The target was a bacterial triosephosphate isomerase.

Target sequence: MARRPLVMGNWKLNGSKAFTKELIEGLKAELANVNGCDVAIAPPVMYLAEAETALVGSKIVLGAQNVDVNVKGAFTGDISTEMLKDFGAKYIIIGHSERRTYHKESDEFIAKKFAALKKQV

Starting nanobody, numbered sequentially rather than by an antibody scheme: QVQLQESGGGLVQAGGSLRLSCAASGSILSDDMMGWYRQAPGKQREFVAISWGLLNVRAGSVKGRFTISRDNAKNTVYLQMNSLEPEDTAVYYCNVRSDYGEYWGQGTQVTVSA

Modelled complex:
Amino acid sequence: MARRPLVMGNWKLNGSKAFTKELIEGLKAELANVNGCDVAIAPPVMYLAEAETALVGSKIVLGAQNVDVNVKGAFTGDISTEMLKDFGAKYIIIGHSERRTYHKESDEFIAKKFAALKKQV
Amino acid sequence: QVQLQESGGGLVQAGGSLRLSCAASGSILSDDMMGWYRQAPGKQREFVAISWGLLNVRAGSVKGRFTISRDNAKNTVYLQMNSLEPEDTAVYYCNVRSDYGEYWGQGTQVTVSA
């Protein structure tokens, strides 16, 4: 069976409550007759809860822009894979060029993020 | 670097039409979000229409009147604005969110007289 194309809308460091509402409402209205691809959006973490609620009943898939390597414990400020899955994220962007460039994420560090995802069976 | 060149703004009477264009120089992918925002005096900038992949999404306030389209061969996004109202008066900004950055145009003024 052929793999369906995925169209990912990455918000980058952008968003507001108003934008979240307007974009998702508009996207749901435009997808009524789309059958040729899967559609995902990746809002900033602050808007995941609102986006999850707004996407209920739609085929739009929720993604997250980043994840931390640590799964739990004494890592104040980190966001784990388990938290993102709890909020309905099916896709997590890992190794984005902006994170490699501005946060100096190495290939080794990015590999640790993948390993953290694999622990979540 | 990506540079954005907007054109097509101006003065129009209510009920009229305008077509805005935004040409991007540089490397832009078809799945990159390209679109239009606007800002009226004393108001916050607001989303108007965004295109990425095969998707075209419009804000509720412009649905049925504005149409976004995209020519990926020319790295250009268009906003066809019909049935213009005085409330559509604003500076319209082109925005691109690529894998390597986010870019804004300088803005083009649209003025709709009663």

All structures and effects on binding described here were computed, not measured in an experiment.

The first design made the substitution Val57Ile in the nanobody's CDR2, where the valine lay against the target's Gly26 and Leu27. Predicted binding was much weaker than for the starting sequence, which served as the reference. Isoleucine also reached target Leu23, but the whole nanobody shifted, and its Phe47 left target Phe19 and Leu23. Against this helix, even one extra carbon was probably too much.

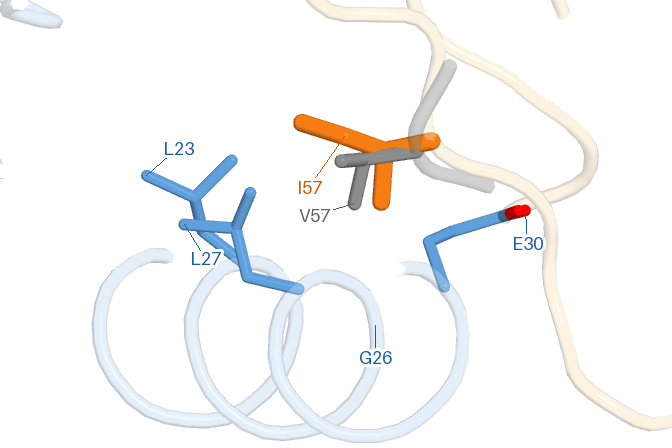
Val57Ile beside target Leu23, Gly26, Leu27 and Glu30, with the old side chain gray, the new one orange and target residues blue. In every panel, a dashed line is a polar contact in that particular model; a bond that most other predictions lack is treated as absent in the text.

Next door, Asn56Tyr replaced a CDR2 residue that only grazed the target's Glu30. Predicted binding fell sharply, and no reliable pose emerged. A large, rigid ring may have been hard to accommodate there.

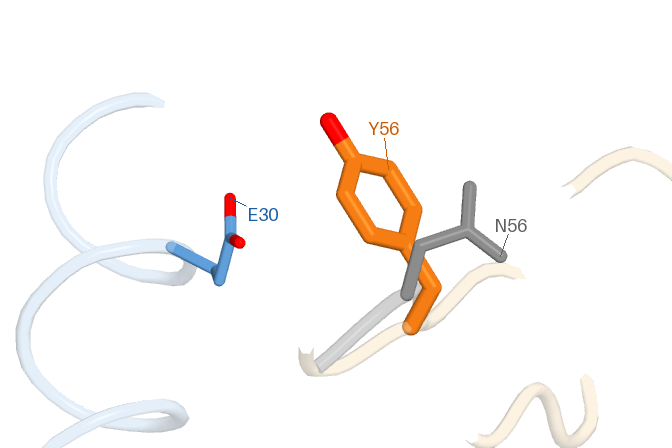
Asn56Tyr near target Glu30.

In CDR3, Arg97Tyr changed a side chain that rested on target Lys12 and Asn14. The result was far weaker predicted binding. Tyrosine touched target Asn14 and Phe19 in a shifted pose, where the nanobody's Asp31 and Asp32 formed salt bridges with target Lys12 but its Phe47 lost two contacts. The ring apparently could not stand in for a flexible, positively charged chain.

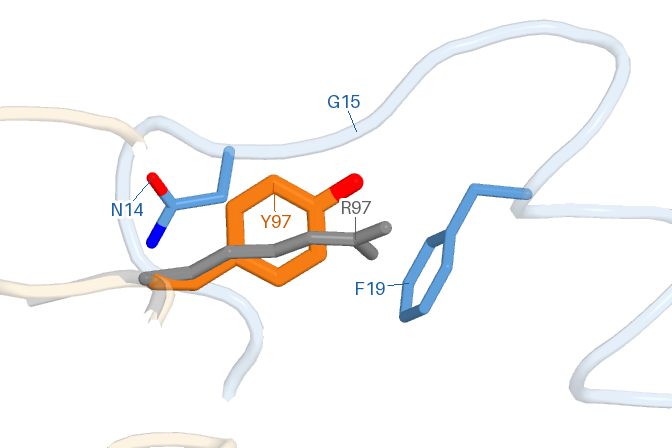
Arg97Tyr with target Asn14, Gly15 and Phe19.

The fourth design combined Ile50Trp in CDR2 with Tyr100Gln in CDR3, at positions touching target Phe19 and Ser97, respectively. It was predicted to bind much more weakly and had no dependable pose. Tryptophan may have crowded Phe19, although the two effects could not be separated.

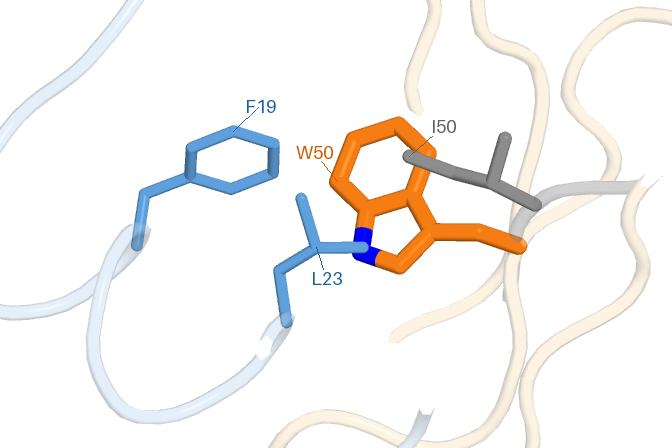
Ile50Trp beside target Phe19 and Leu23.

Ser30Asp altered a CDR1 residue with no consistent target contact, while Glu102Arg replaced the CDR3 glutamate that hydrogen-bonded to target Asn14. Together they made predicted binding far weaker, leaving the pose uncertain. Turning that hydrogen-bond acceptor into a positively charged donor was a plausible cause, though Asp30 may have contributed.

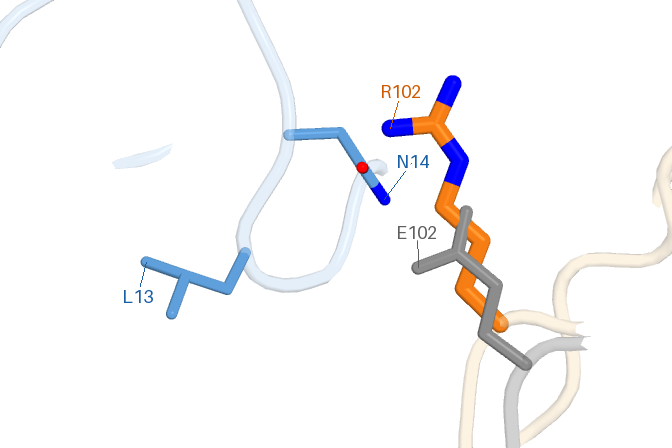
Glu102Arg near target Leu13 and Asn14.

Two CDR2 neighbors then changed together, as Arg58Lys and Ala59Val. The arginine had formed a salt bridge with target Glu30, and the alanine had just brushed target Glu22. Predicted binding was stronger, and this design became the reference. Lys58 gave up the salt bridge and only skimmed target Gly26, while Val59 packed against Glu22. The nanobody's Leu55 and Val57 now met Glu30, and Asn56 made a backbone hydrogen bond to it, though Trp52 lost target Leu23. Closer seating of the loop on the helix seemed to outweigh the lost ion pair, but neither substitution could be credited alone.

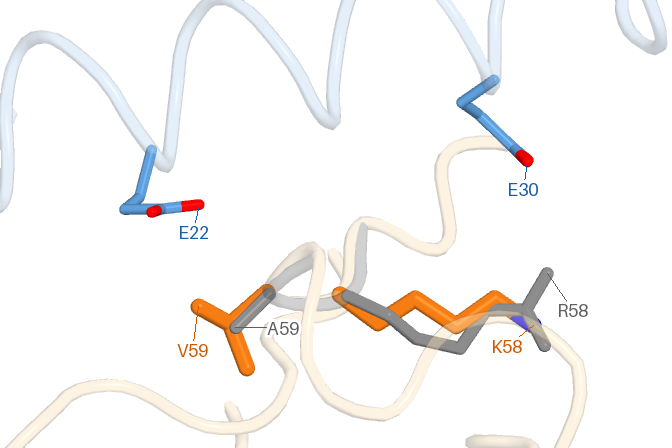
Arg58Lys and Ala59Val with target Glu22 and Glu30.

The seventh design carried Gly53Ser and Val57Gln, both in CDR2. The glycine lay at the edge of contact with target Val7, and the valine covered target Gly26, Leu27 and Glu30. A large drop in predicted binding followed, with no trustworthy pose. Glutamine may have been too long and polar for the valine's site, or the loop may have needed glycine's flexibility.

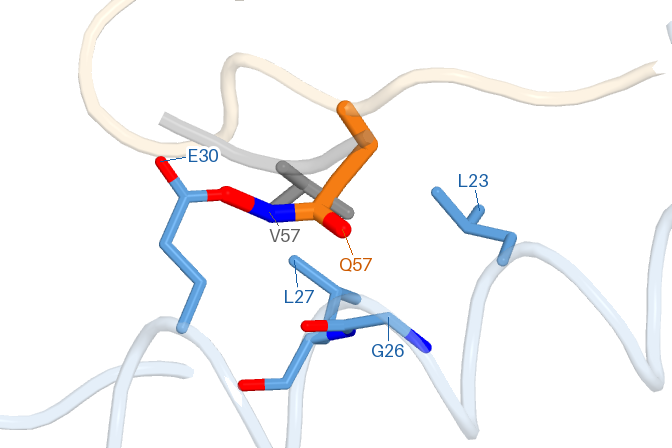
Val57Gln beside target Leu23, Gly26, Leu27 and Glu30.

Arg97Lys returned to the CDR3 arginine lying on target Lys12 and Asn14. It strengthened predicted binding and was kept in the new reference. Lysine held on to Lys12 and exchanged Asn14 for target Trp11. Unlike tyrosine, it preserved both charge and flexibility, and its slimmer end probably fitted better beside the tryptophan.

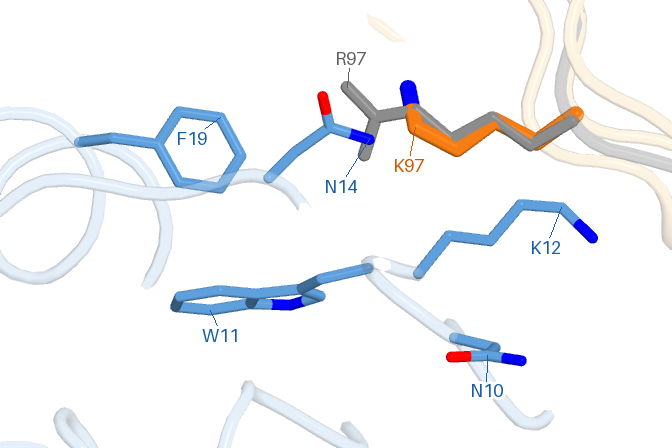
Arg97Lys among target Asn10, Trp11, Lys12, Asn14 and Phe19.

Ser98Gly, Asp99Gly and Gly101Pro were introduced together in CDR3. The serine and aspartate made backbone hydrogen bonds to target Lys12 and Ser97, respectively, and the glycine lightly touched target Lys12 and Glu98. Predicted binding became much weaker, and the nanobody could not be placed with confidence. Two flexible glycines and a restrictive proline likely disturbed the loop shape behind those bonds.

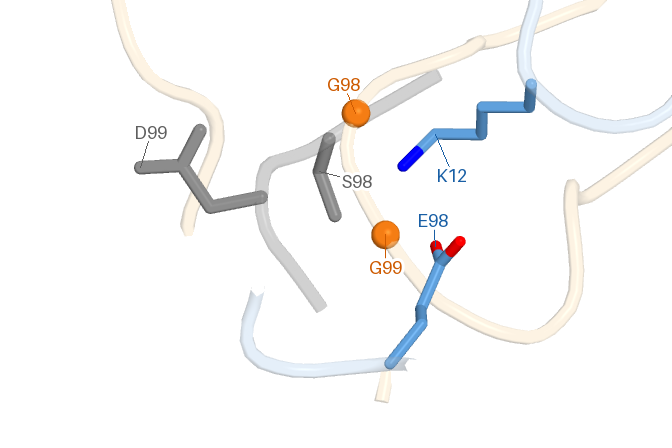
Asp99Gly and Ser98Gly near target Lys12 and Glu98.

The tenth design joined Val57Arg, on the target's Gly26, Leu27 and Glu30, to Asp99Ala and Gly101Ser, at the CDR3 positions near target Ser97 and Glu98. Its predicted binding was far weaker, with no settled pose. The CDR3 changes confounded the result, but arginine, like isoleucine and glutamine, may have been too large for position 57.

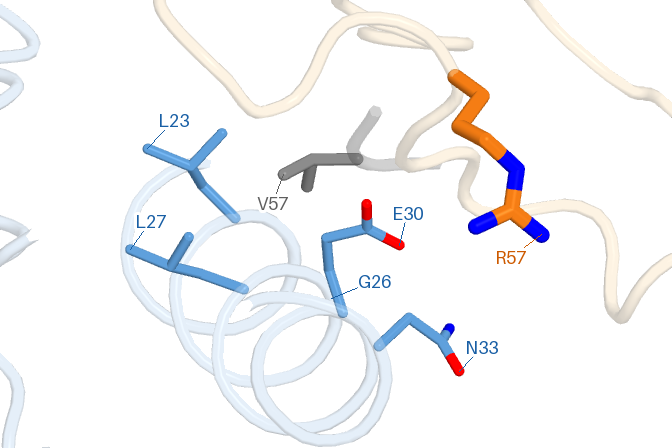
Val57Arg with target Leu23, Gly26, Leu27, Glu30 and Asn33.

Trp52Ser replaced the CDR2 tryptophan that spanned target Val7, Gly9 and Leu27. This alone greatly weakened predicted binding, and no convincing pose remained. The broad ring had presumably anchored the nanobody by covering a nonpolar surface between strand and helix, which serine could not fill.

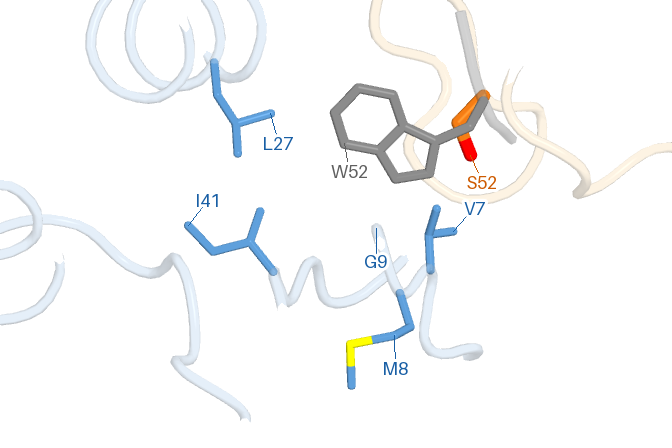
Trp52Ser with target Val7, Met8, Gly9, Leu27 and Ile41.

Leu54Val shortened a CDR2 side chain in marginal contact with target Glu30, Val34 and Asn35. Predicted binding was weaker. Valine packed against target Pro5 and Cys37, and the nanobody's Trp52 and Leu55 gained contacts with the target's strands. However, its Ile50, Leu55 and Val57 lost the helix residues Phe19, Leu27 and Glu30, respectively. The shorter, branched residue may have drawn the loop away from the helix.

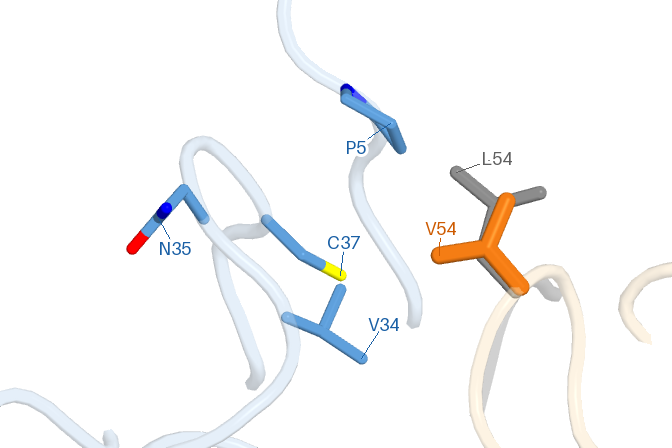
Leu54Val near target Pro5, Val34, Asn35 and Cys37.

Asn56Gln lengthened the CDR2 residue that now made a backbone hydrogen bond to target Glu30. Predicted binding was essentially unchanged, so the reference kept asparagine. The bond survived, although the nanobody's Leu55 lost target Val34. A flexible amide was apparently tolerated here, as tyrosine had not been in the starting design.

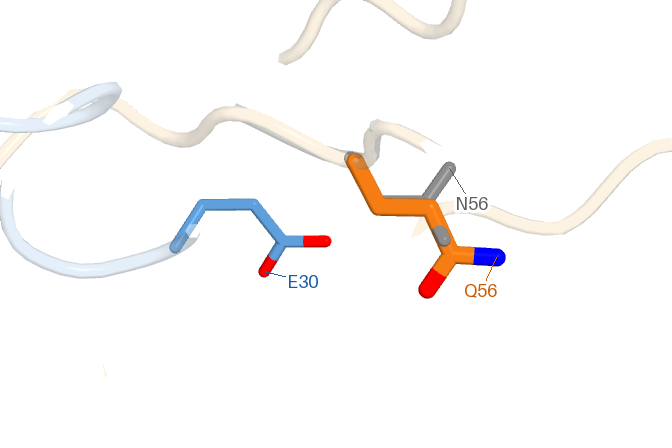
Asn56Gln beside target Glu30.

The fourteenth design brought together Leu54Met, Ser98Thr and Tyr100Met. The leucine sat loosely by target Glu30, Val34 and Asn35, the serine made the backbone bond to target Lys12, and the tyrosine leaned on target Ser97. Predicted binding was stronger, and all three entered the reference. Met54 packed against target Val34, Gly36 and Cys37, and neighboring Leu55 gained target Val7. Thr98 retained the backbone bond, while Met100 scarcely reached target Ser97 and Glu98. Methionine's long, unbranched chain at 54 offered the likeliest explanation, but it was never tested alone.

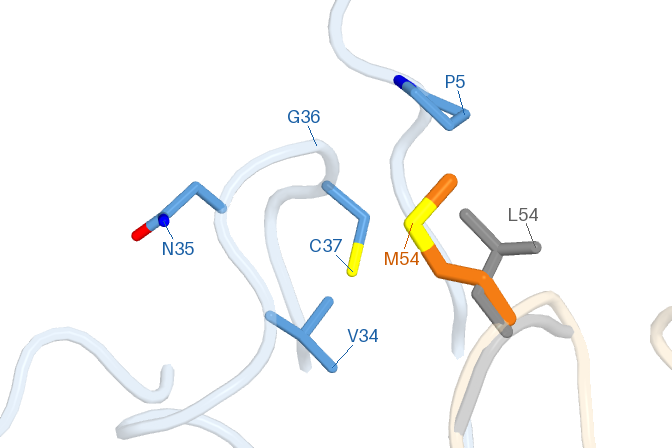
Leu54Met with target Pro5, Val34, Asn35, Gly36 and Cys37.

Trp52Arg, Met54Gln and Met100Asn came next. They replaced the ring on target Val7, Gly9 and Leu27, the methionine on target Val34, Gly36 and Cys37, and the methionine just touching target Ser97 and Glu98. Predicted binding weakened severely, without a reliable pose. Given the result with serine, losing Trp52 may have been enough, though Gln54 also brought polarity to a largely nonpolar patch.

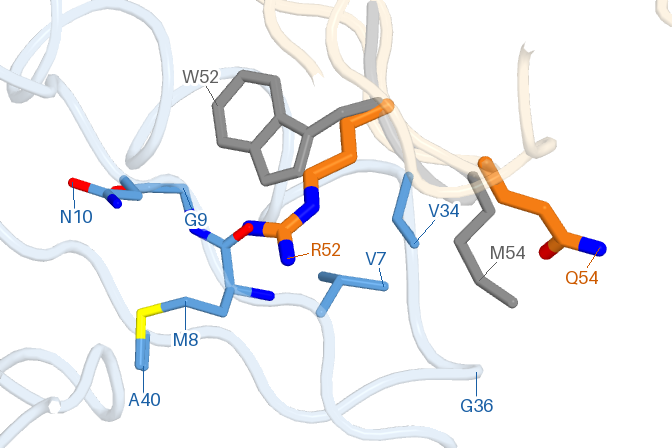
Trp52Arg and Met54Gln with target Val7, Gly9, Val34 and Gly36.

Met33Tyr changed the CDR1 residue lying on target Gly9, and was paired with Asp99Lys at the backbone bond to target Ser97. The pair was predicted to bind far more weakly, and its pose was uncertain. Tyrosine may have crowded the strand, or the charge reversal may have been unfavorable near target Lys12.

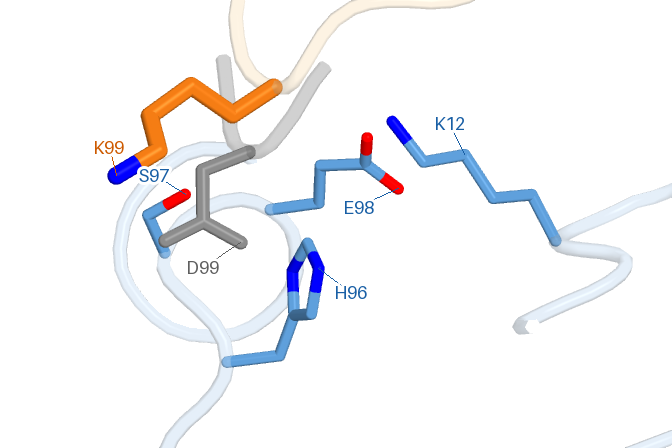
Asp99Lys near target Lys12, His96, Ser97 and Glu98.

Asp99Glu lengthened that same CDR3 aspartate, bonded to target Ser97. It made no appreciable difference to predicted binding and was not retained. The backbone bond persisted, suggesting that exact length mattered little while the charge was preserved.

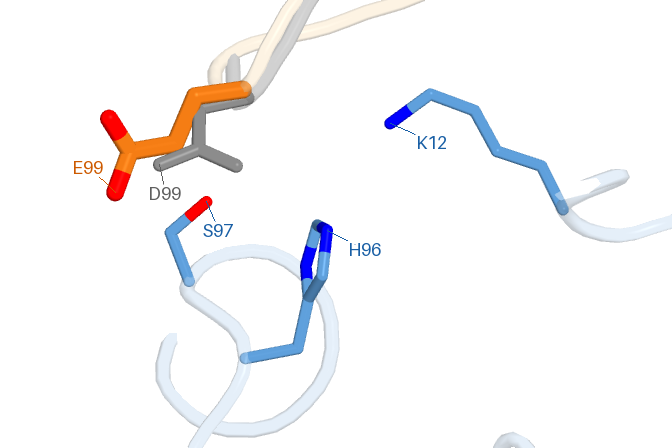
Asp99Glu with target Lys12, His96 and Ser97.

The best design overall was the fourteenth, carrying Leu54Met, Arg58Lys, Ala59Val, Arg97Lys, Ser98Thr and Tyr100Met. Its predicted binding was much stronger than the starting nanobody's, and its interface was modelled with confidence.

Final sequence: QVQLQESGGGLVQAGGSLRLSCAASGSILSDDMMGWYRQAPGKQREFVAISWGMLNVKVGSVKGRFTISRDNAKNTVYLQMNSLEPEDTAVYYCNVKTDMGEYWGQGTQVTVSA

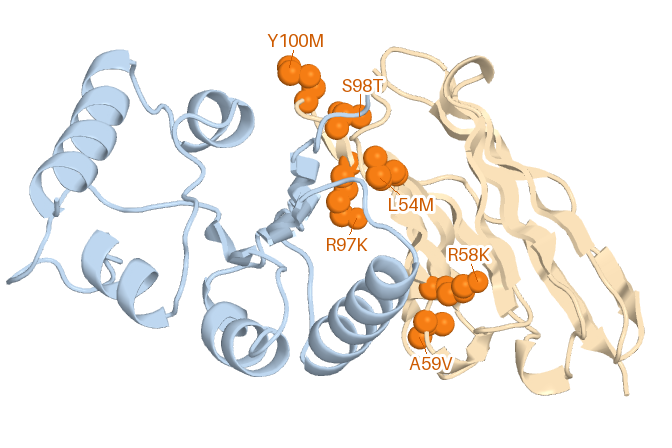
The final complex, with the target pale blue, the nanobody pale orange and side chains differing from the start as orange spheres.

The predictions favored a binder that covered the target's nonpolar strand and helix surface with well-fitted hydrophobic side chains. CDR2 supplied most of them: a large aromatic Trp52 over target Val7, Gly9 and Leu27, Leu55 beside it, a compact Val57 against the helix, and probably a long, flexible Met54 at the target's Val34–Cys37 loop. The binder's Met33, Phe47, Ile50 and Val59 extended this surface to target Gly9, Phe19, Glu22 and Leu23. A salt bridge from position 58 was dispensable.

At the more polar edge, the predictions favored a slim, positive Lys97 against target Trp11 and Lys12. The better designs also kept backbone hydrogen bonds from binder positions 56, 98 and 99, and the bond from Glu102 to target Asn14. Either amide suited 56, and either acid suited 99.

The clearest things to avoid were a small polar residue at 52, a shortened side chain at 54, extra bulk at 57 and tyrosine at 56 or 97. Larger rings at 33 or 50, charge reversals at 99 or 102, and new glycines or proline in CDR3 also looked unfavorable, but were seen only alongside other substitutions.